Student: What is the target, and where does the antibody sit on it?

Tutor: It is an HdeA/HdeB family protein from Bradyrhizobium, possibly just one domain. The modelled site is mostly helical, with an adjoining loop. All structures and binding effects here are model predictions, not experimental findings.

Student: Here is the target sequence: MPRRMWILLLGAGLLSPIARAEESRVTVELNGIGAMTCAHWRSTATTRGEGIVWIFGFWSGLNYVAAASEQDHPNLNDKQVIAEVARICATDPSQILASAAWSAYVNSNALKK

And here is the starting Fv, numbered sequentially along each chain: VH: EVQLVQSGAEVKKPGASVKVSCKASGYTFTDYYIYWVRQAPGQGLEWIGEIYPEFDVTNFNEKFKSRATLTVDTSTSTAYLELSSLRSEDTAVYYCARLDAITYWGQGTLVTVSS VL: DIQMTQSPSSLSASVGDRVTITCKASQNVNRAVAWFQQKPGKAPKGLIYSASNLESGVPSRFSGSGSGTDFTLTISSLQPEDFATYYCQQVRNHPYTFGQGTKVEIK

The two are predicted to dock like this:
Amino acid sequence: MPRRMWILLLGAGLLSPIARAEESRVTVELNGIGAMTCAHWRSTATTRGEGIVWIFGFWSGLNYVAAASEQDHPNLNDKQVIAEVARICATDPSQILASAAWSAYVNSNALKK
Amino acid sequence: EVQLVQSGAEVKKPGASVKVSCKASGYTFTDYYIYWVRQAPGQGLEWIGEIYPEFDVTNFNEKFKSRATLTVDTSTSTAYLELSSLRSEDTAVYYCARLDAITYWGQGTLVTVSS
Amino acid sequence: DIQMTQSPSSLSASVGDRVTITCKASQNVNRAVAWFQQKPGKAPKGLIYSASNLESGVPSRFSGSGSGTDFTLTISSLQPEDFATYYCQQVRNHPYTFGQGTKVEIK
């Protein structure tokens, strides 16, 4: 069985997402306040409330994808989720809220063990 | 403006507890972590822990976790550090701080532990 | 714990000199590094957040750079009020650790 024929079928522009994961910079389309900065989220009472709702939607969406993919998810309660996103936002208020929320999700899932 | 005003100096004996207060003003107290840091005489800075006032979520340096308690009173915008089972090496200036794009520090509270 | 190692531990400099202080993290801290100035008997004062962002009210002669593990605080033209001890701190992971400090002295 020639291994080159298998490689040509995959190598003809069918590089797996896994094989390219380390070097790819994925552009994510963001909607709503998640596309705004952490500083924007915390600037007013209105944006703080909007950001909390956005974070819960984002977190729930990630949990849904994890469940659909038979992956683990973090065991944080609602208050812990918001506090962790706020903590990461405080390290760099100019970062995008979605990036902080993603970091919080990944960090919290890694600590599940 | 934003201010963090701490309680006055304390002298304690070994084995006692101390409770340092940090009154915040000039911002929405519940939206930001309050840090606690100490500095022994002639030494560097050591992070003790933090509290998120809205939800009482705390994180500690493991060195202090068994002896340190962080609390807040949101009605007075005041954070508290309580350190129990004091030893002579706990002699230090204790600072509260708010970390963000602009960092605000309390003036410090000297705690002296001596027999 | 992430160790933050500052270099040098102390230095002597004259007014007008360019001063560079480095801070090395034992593991990746992204841009989550802050720099502080402390004068004897005083609370620390924030200078730089997120590795390179100058805090409001801090003179423009102060600048920060770096990401990952290697960070630098630079004072472009040292002034008399800049003689102090400088600390870096990582805020990426608990416990938030400080460097041991760099004392900047006259001469």

What happens with VH N59Y and VL S50T?

Tutor: The pair is predicted to diminish binding. VH 59 merely trades a faint contact with target R87 for one with E84. In CDR-L2, threonine keeps the serine's hydrogen bond to the target T91 backbone but loses the one to D92. That loss may matter, though neither mutation is tested alone.

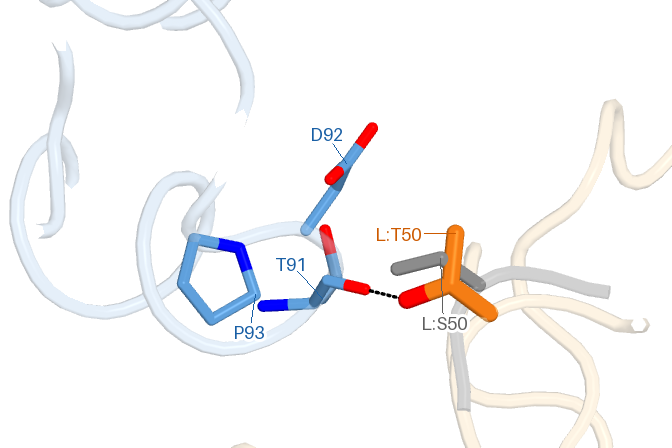
VL S50T near target T91, D92 and P93, with the old side chain gray, the new one orange and target residues blue. Each close-up shows one of several predicted models, with close polar atoms joined by dashes; the text follows the consensus of the predictions, so the two can differ.

Student: What about VH Y33E with VL R92Y?

Tutor: This variant is predicted to bind far more weakly, with no reliable pose. Y33 in CDR-H1 lies against target A83 and R87 and hydrogen-bonds to the A83 backbone, whereas VL R92 only grazes target R87 and N107. Losing the tyrosine ring is a plausible cause, but both changes could contribute.

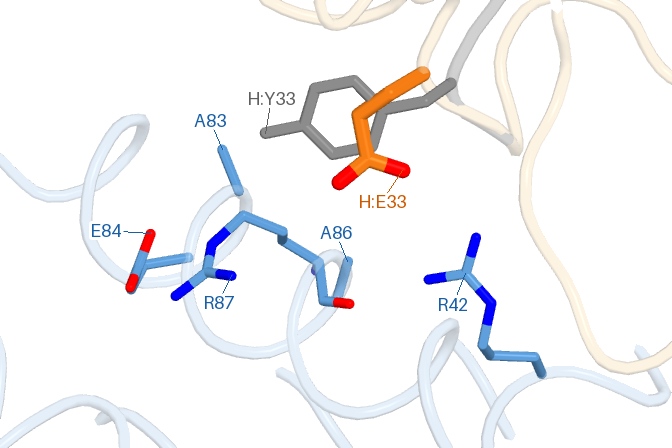
VH Y33E with target R42, A83, E84, A86 and R87.

Student: And VH Y52N alone?

Tutor: The predicted effect is strongly negative, and the placement becomes uncertain. Y52 in CDR-H2 covers target A83 and A86. A small polar asparagine probably cannot bury those methyl groups as a ring does.

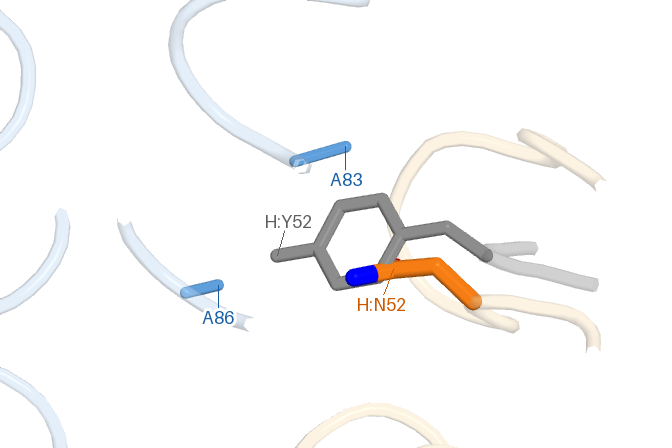
VH Y52N beside target A83 and A86.

Student: How do VH D31T and Y52D fare together?

Tutor: The variant is expected to be a much weaker binder, again lacking a dependable pose. Threonine cannot make D31's salt bridge to target R48, and aspartate offers a charge where Y52 covered the alanines. The Y52N result suggests that losing the ring could be enough.

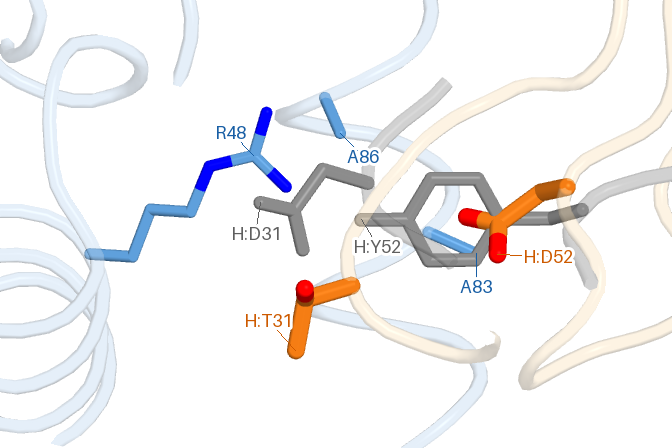
VH D31T and Y52D with target R48, A83 and A86.

Student: What about VH V57Y with VL H94W?

Tutor: These are predicted to diminish binding. VH Y57 still rests on target A83 and adds a hydrogen bond to E84, while VL W94 lies against target R87 as the histidine did. Elsewhere, VH Y32 loses contact with target R42. The larger rings may shift the fit, but the contacts give no clear explanation.

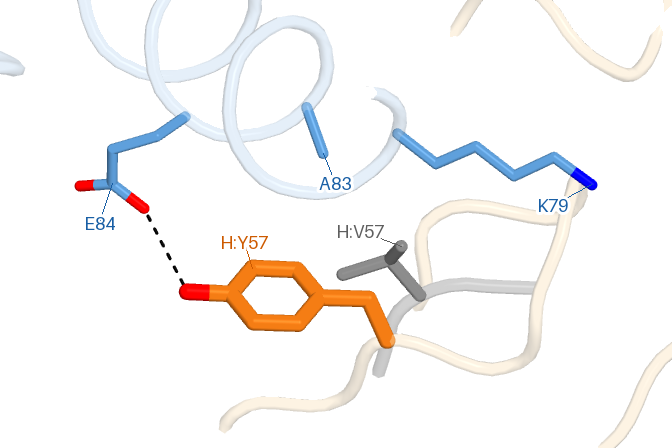
VH V57Y near target K79, A83 and E84.

Student: What does VL E55Q do?

Tutor: It is predicted to boost binding, and it carries forward into the best design so far. Neither side chain at this CDR-L2 position touches the target consistently, so removing the negative charge presumably acts indirectly.

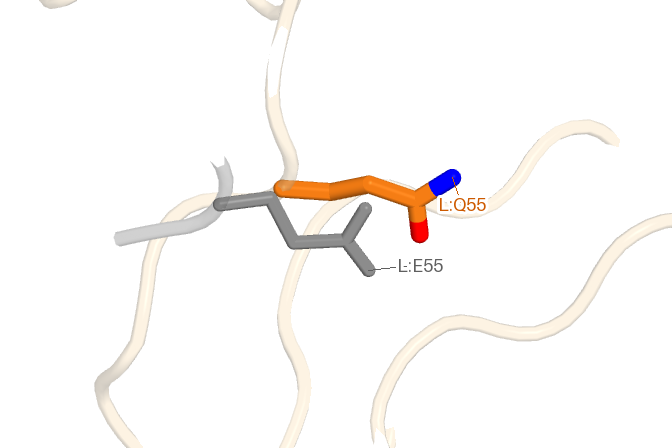
VL E55Q, with no target residue close enough to draw.

Student: On that background, what about VH D31L?

Tutor: Predicted binding is about the same, so D31 stays. Leucine still lies against target R48 but gives up the salt bridge, along with a backbone hydrogen bond to target R42. Nonpolar contact may compensate, or those polar bonds may be worth little.

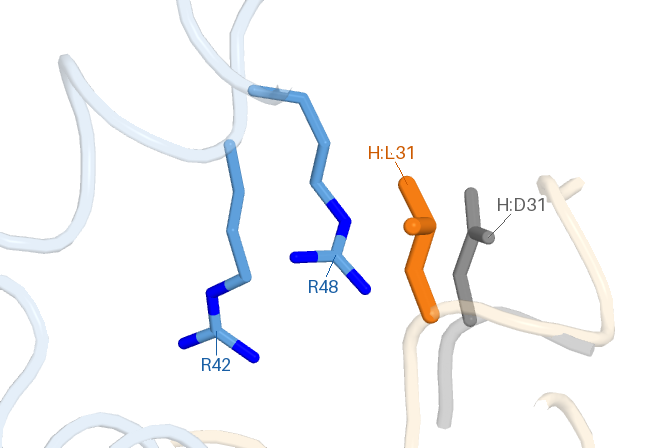
VH D31L with target R42 and R48.

Student: And VH E50D?

Tutor: The predicted effect is neutral, and E50 stays. This CDR-H2 glutamate only brushes target R87, and the shorter aspartate makes no lasting contact, so there seems little to lose.

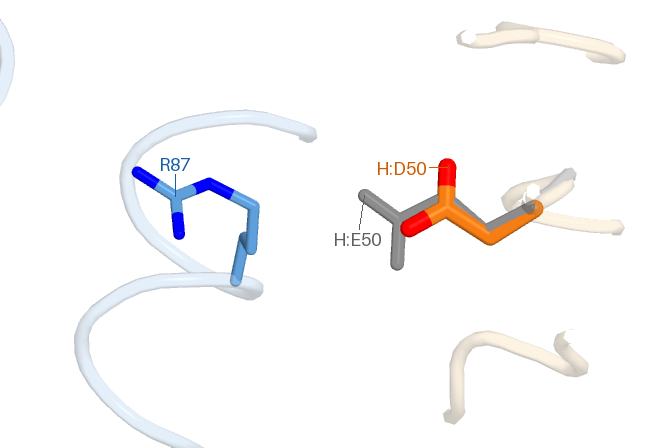
VH E50D near target R87.

Student: What happens with VH F55K and A101E?

Tutor: The variant is predicted to bind much more weakly, and its pose is unreliable. F55 in CDR-H2 rests on target K79 and I82, where lysine could meet a like charge. A101 in CDR-H3 sits against target P93 and hydrogen-bonds to A90, backbone to backbone, perhaps leaving little room for glutamate. Either change could be responsible.

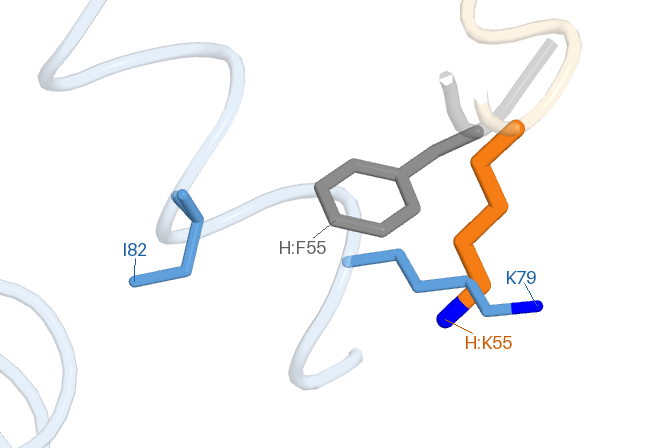
VH F55K, laid onto the earlier design's pose, with target K79 and I82.

Student: How about VH Y33T with VL V91L?

Tutor: The predicted effect is negative. VH T33 loses the tyrosine's contacts with target A83 and only skims R87. In CDR-L3, L91 still touches target T91 and adds a backbone hydrogen bond to R87. VL R92 and N93 engage target N107, while VL H94 leaves target R87. The new contacts apparently fail to repay the losses.

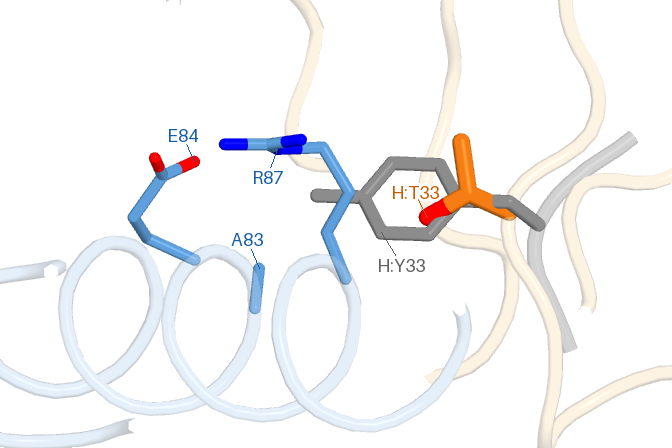
VH Y33T with target A83, E84 and R87.

Student: And VH V57A with VL Y96V?

Tutor: This is expected to be a far weaker binder, with no trustworthy placement. V57 in CDR-H2 nestles against target K79, Q80 and A83, and alanine would fill less of that space. Valine in CDR-L3 cannot make Y96's hydrogen bond to target R87. Their separate costs are unknown.

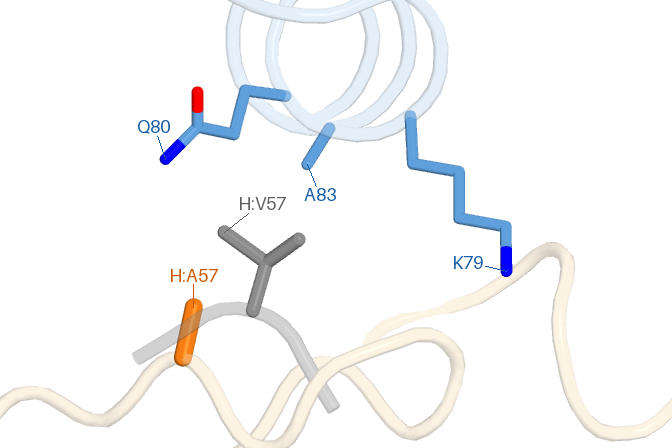
VH V57A beside target K79, Q80 and A83.

Student: What about VH V57I?

Tutor: Predicted binding is essentially unchanged, so valine remains. Isoleucine touches the same target K79, Q80 and A83, suggesting that either branched nonpolar side chain fits.

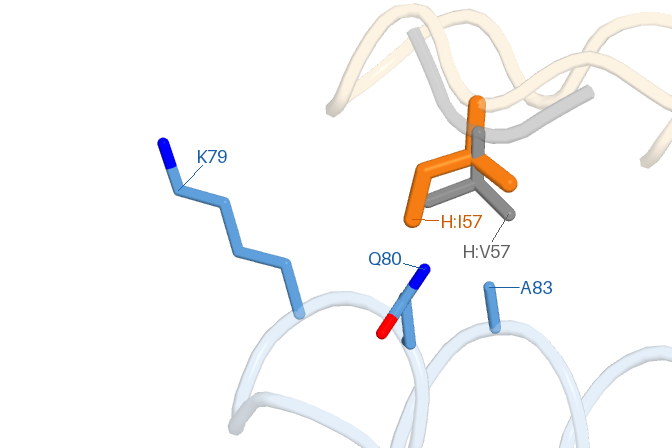
VH V57I beside target K79, Q80 and A83.

Student: What does VH Y33K do?

Tutor: It is predicted to diminish binding sharply, leaving the pose uncertain. Lysine replaces the ring lying on target A83 and R87 and could repel that arginine. Variants with glutamate or threonine here also lose ground, so the missing tyrosine is a likelier common cause than charge.

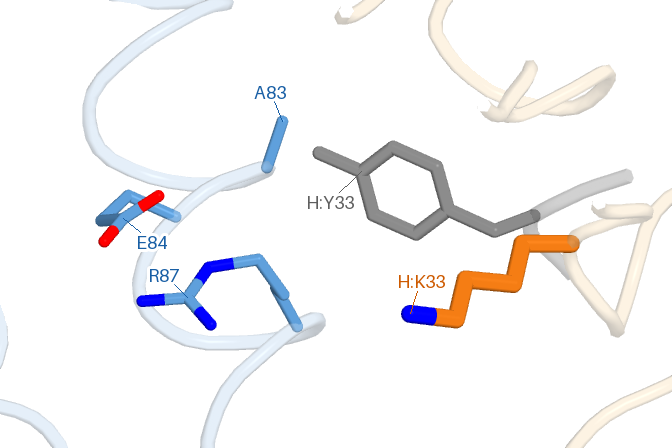
VH Y33K with target A83, E84 and R87.

Student: And VH V57A with D100A?

Tutor: The predicted effect is heavily negative, with no convincing pose. Besides shrinking the side chain against target K79, Q80 and A83, this removes the salt bridge from CDR-H3 D100 to target R42. Both V57A variants do badly, but each carries another mutation.

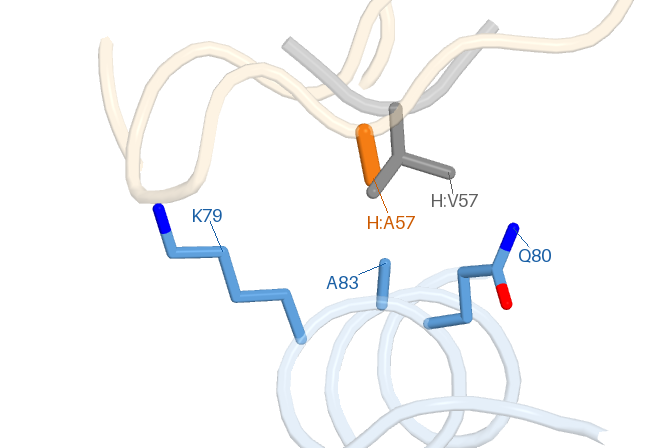
VH V57A with target K79, Q80 and A83.

Student: What about VH N59E with VL Y96R?

Tutor: The pair is predicted to bind far more weakly. VH 59 loses only a marginal contact with target R87. VL R96, however, presses a positive charge against that arginine where tyrosine made a hydrogen bond, so repulsion is a likely contributor.

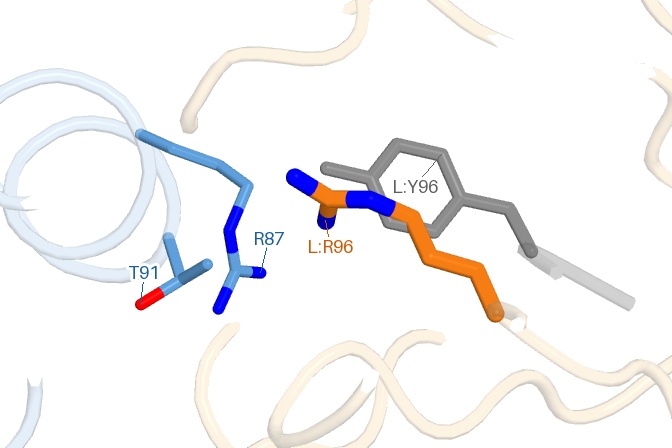
VL Y96R near target R87 and T91.

Student: How do VH Y32N and L99F fare?

Tutor: They are predicted to boost binding, and both join VL E55Q in the best design so far. In CDR-H3, F99 rests on target A90, which leucine hardly reached. In CDR-H1, N32 gives up a faint contact with target R42, and VH Y52 gains a hydrogen bond to that arginine. Fuller packing and the new bond may both help, though neither mutation can take the credit alone.

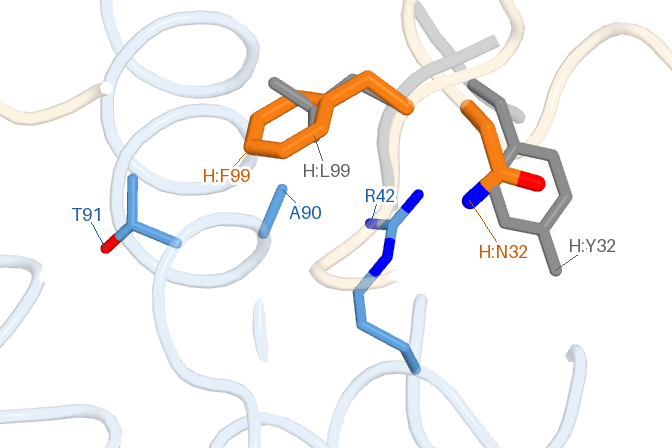
VH L99F and Y32N with target R42, A90 and T91.

Student: From there, what about VH Y52L?

Tutor: It is expected to be a weaker binder. Leucine keeps target A83 but loses A86 and the hydrogen bond to R42. VH Y33 also stops packing against target A83, and VH V57 leaves Q80, so the ring may support its neighbours.

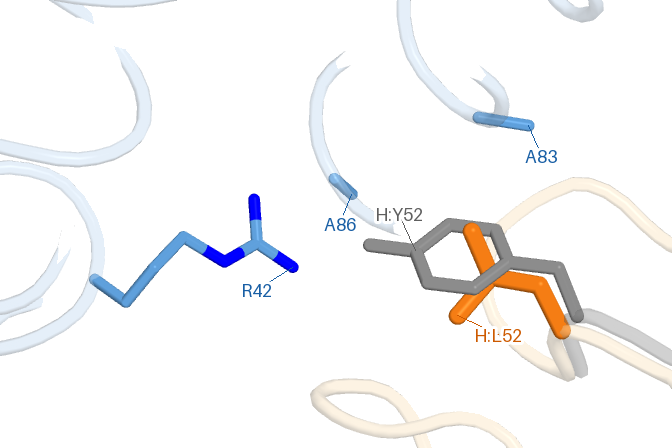
VH Y52L with target R42, A83 and A86.

Student: Which design is best overall?

Tutor: The one with VL E55Q, VH Y32N and VH L99F. It is predicted to bind far more tightly than the start, with a confidently modelled interface.

Its sequence is: VH: EVQLVQSGAEVKKPGASVKVSCKASGYTFTDNYIYWVRQAPGQGLEWIGEIYPEFDVTNFNEKFKSRATLTVDTSTSTAYLELSSLRSEDTAVYYCARFDAITYWGQGTLVTVSS VL: DIQMTQSPSSLSASVGDRVTITCKASQNVNRAVAWFQQKPGKAPKGLIYSASNLQSGVPSRFSGSGSGTDFTLTISSLQPEDFATYYCQQVRNHPYTFGQGTKVEIK

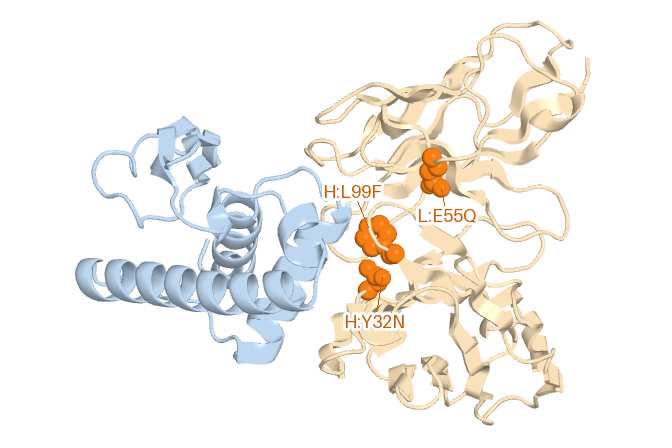
The whole final complex, with the target pale blue, the binder pale orange and side chains that differ from the start as orange spheres.

Student: So what does this target want from a binder?

Tutor: The predictions favor aromatic cover for its alanine-rich helix. The clearest case is tyrosine at VH 33 and 52, covering target A83, A86 and R87 while also making hydrogen bonds. Valine or isoleucine suits VH 57.

From paired mutations, and so less certainly, they favor VH F99 over target A90 together with VH N32, VH F55 against target K79 and I82, small VH A101 beside target P93, and VL Y96 bonding to target R87. Away from the contacts, glutamine is preferred to glutamate at VL 55, while VH 31 and 50 tolerate the changes tried.

Avoid replacing the central tyrosines, shrinking VH 57, or placing positive charge beside target R87. Extra hydrogen bonds alone do not assure tighter predicted binding.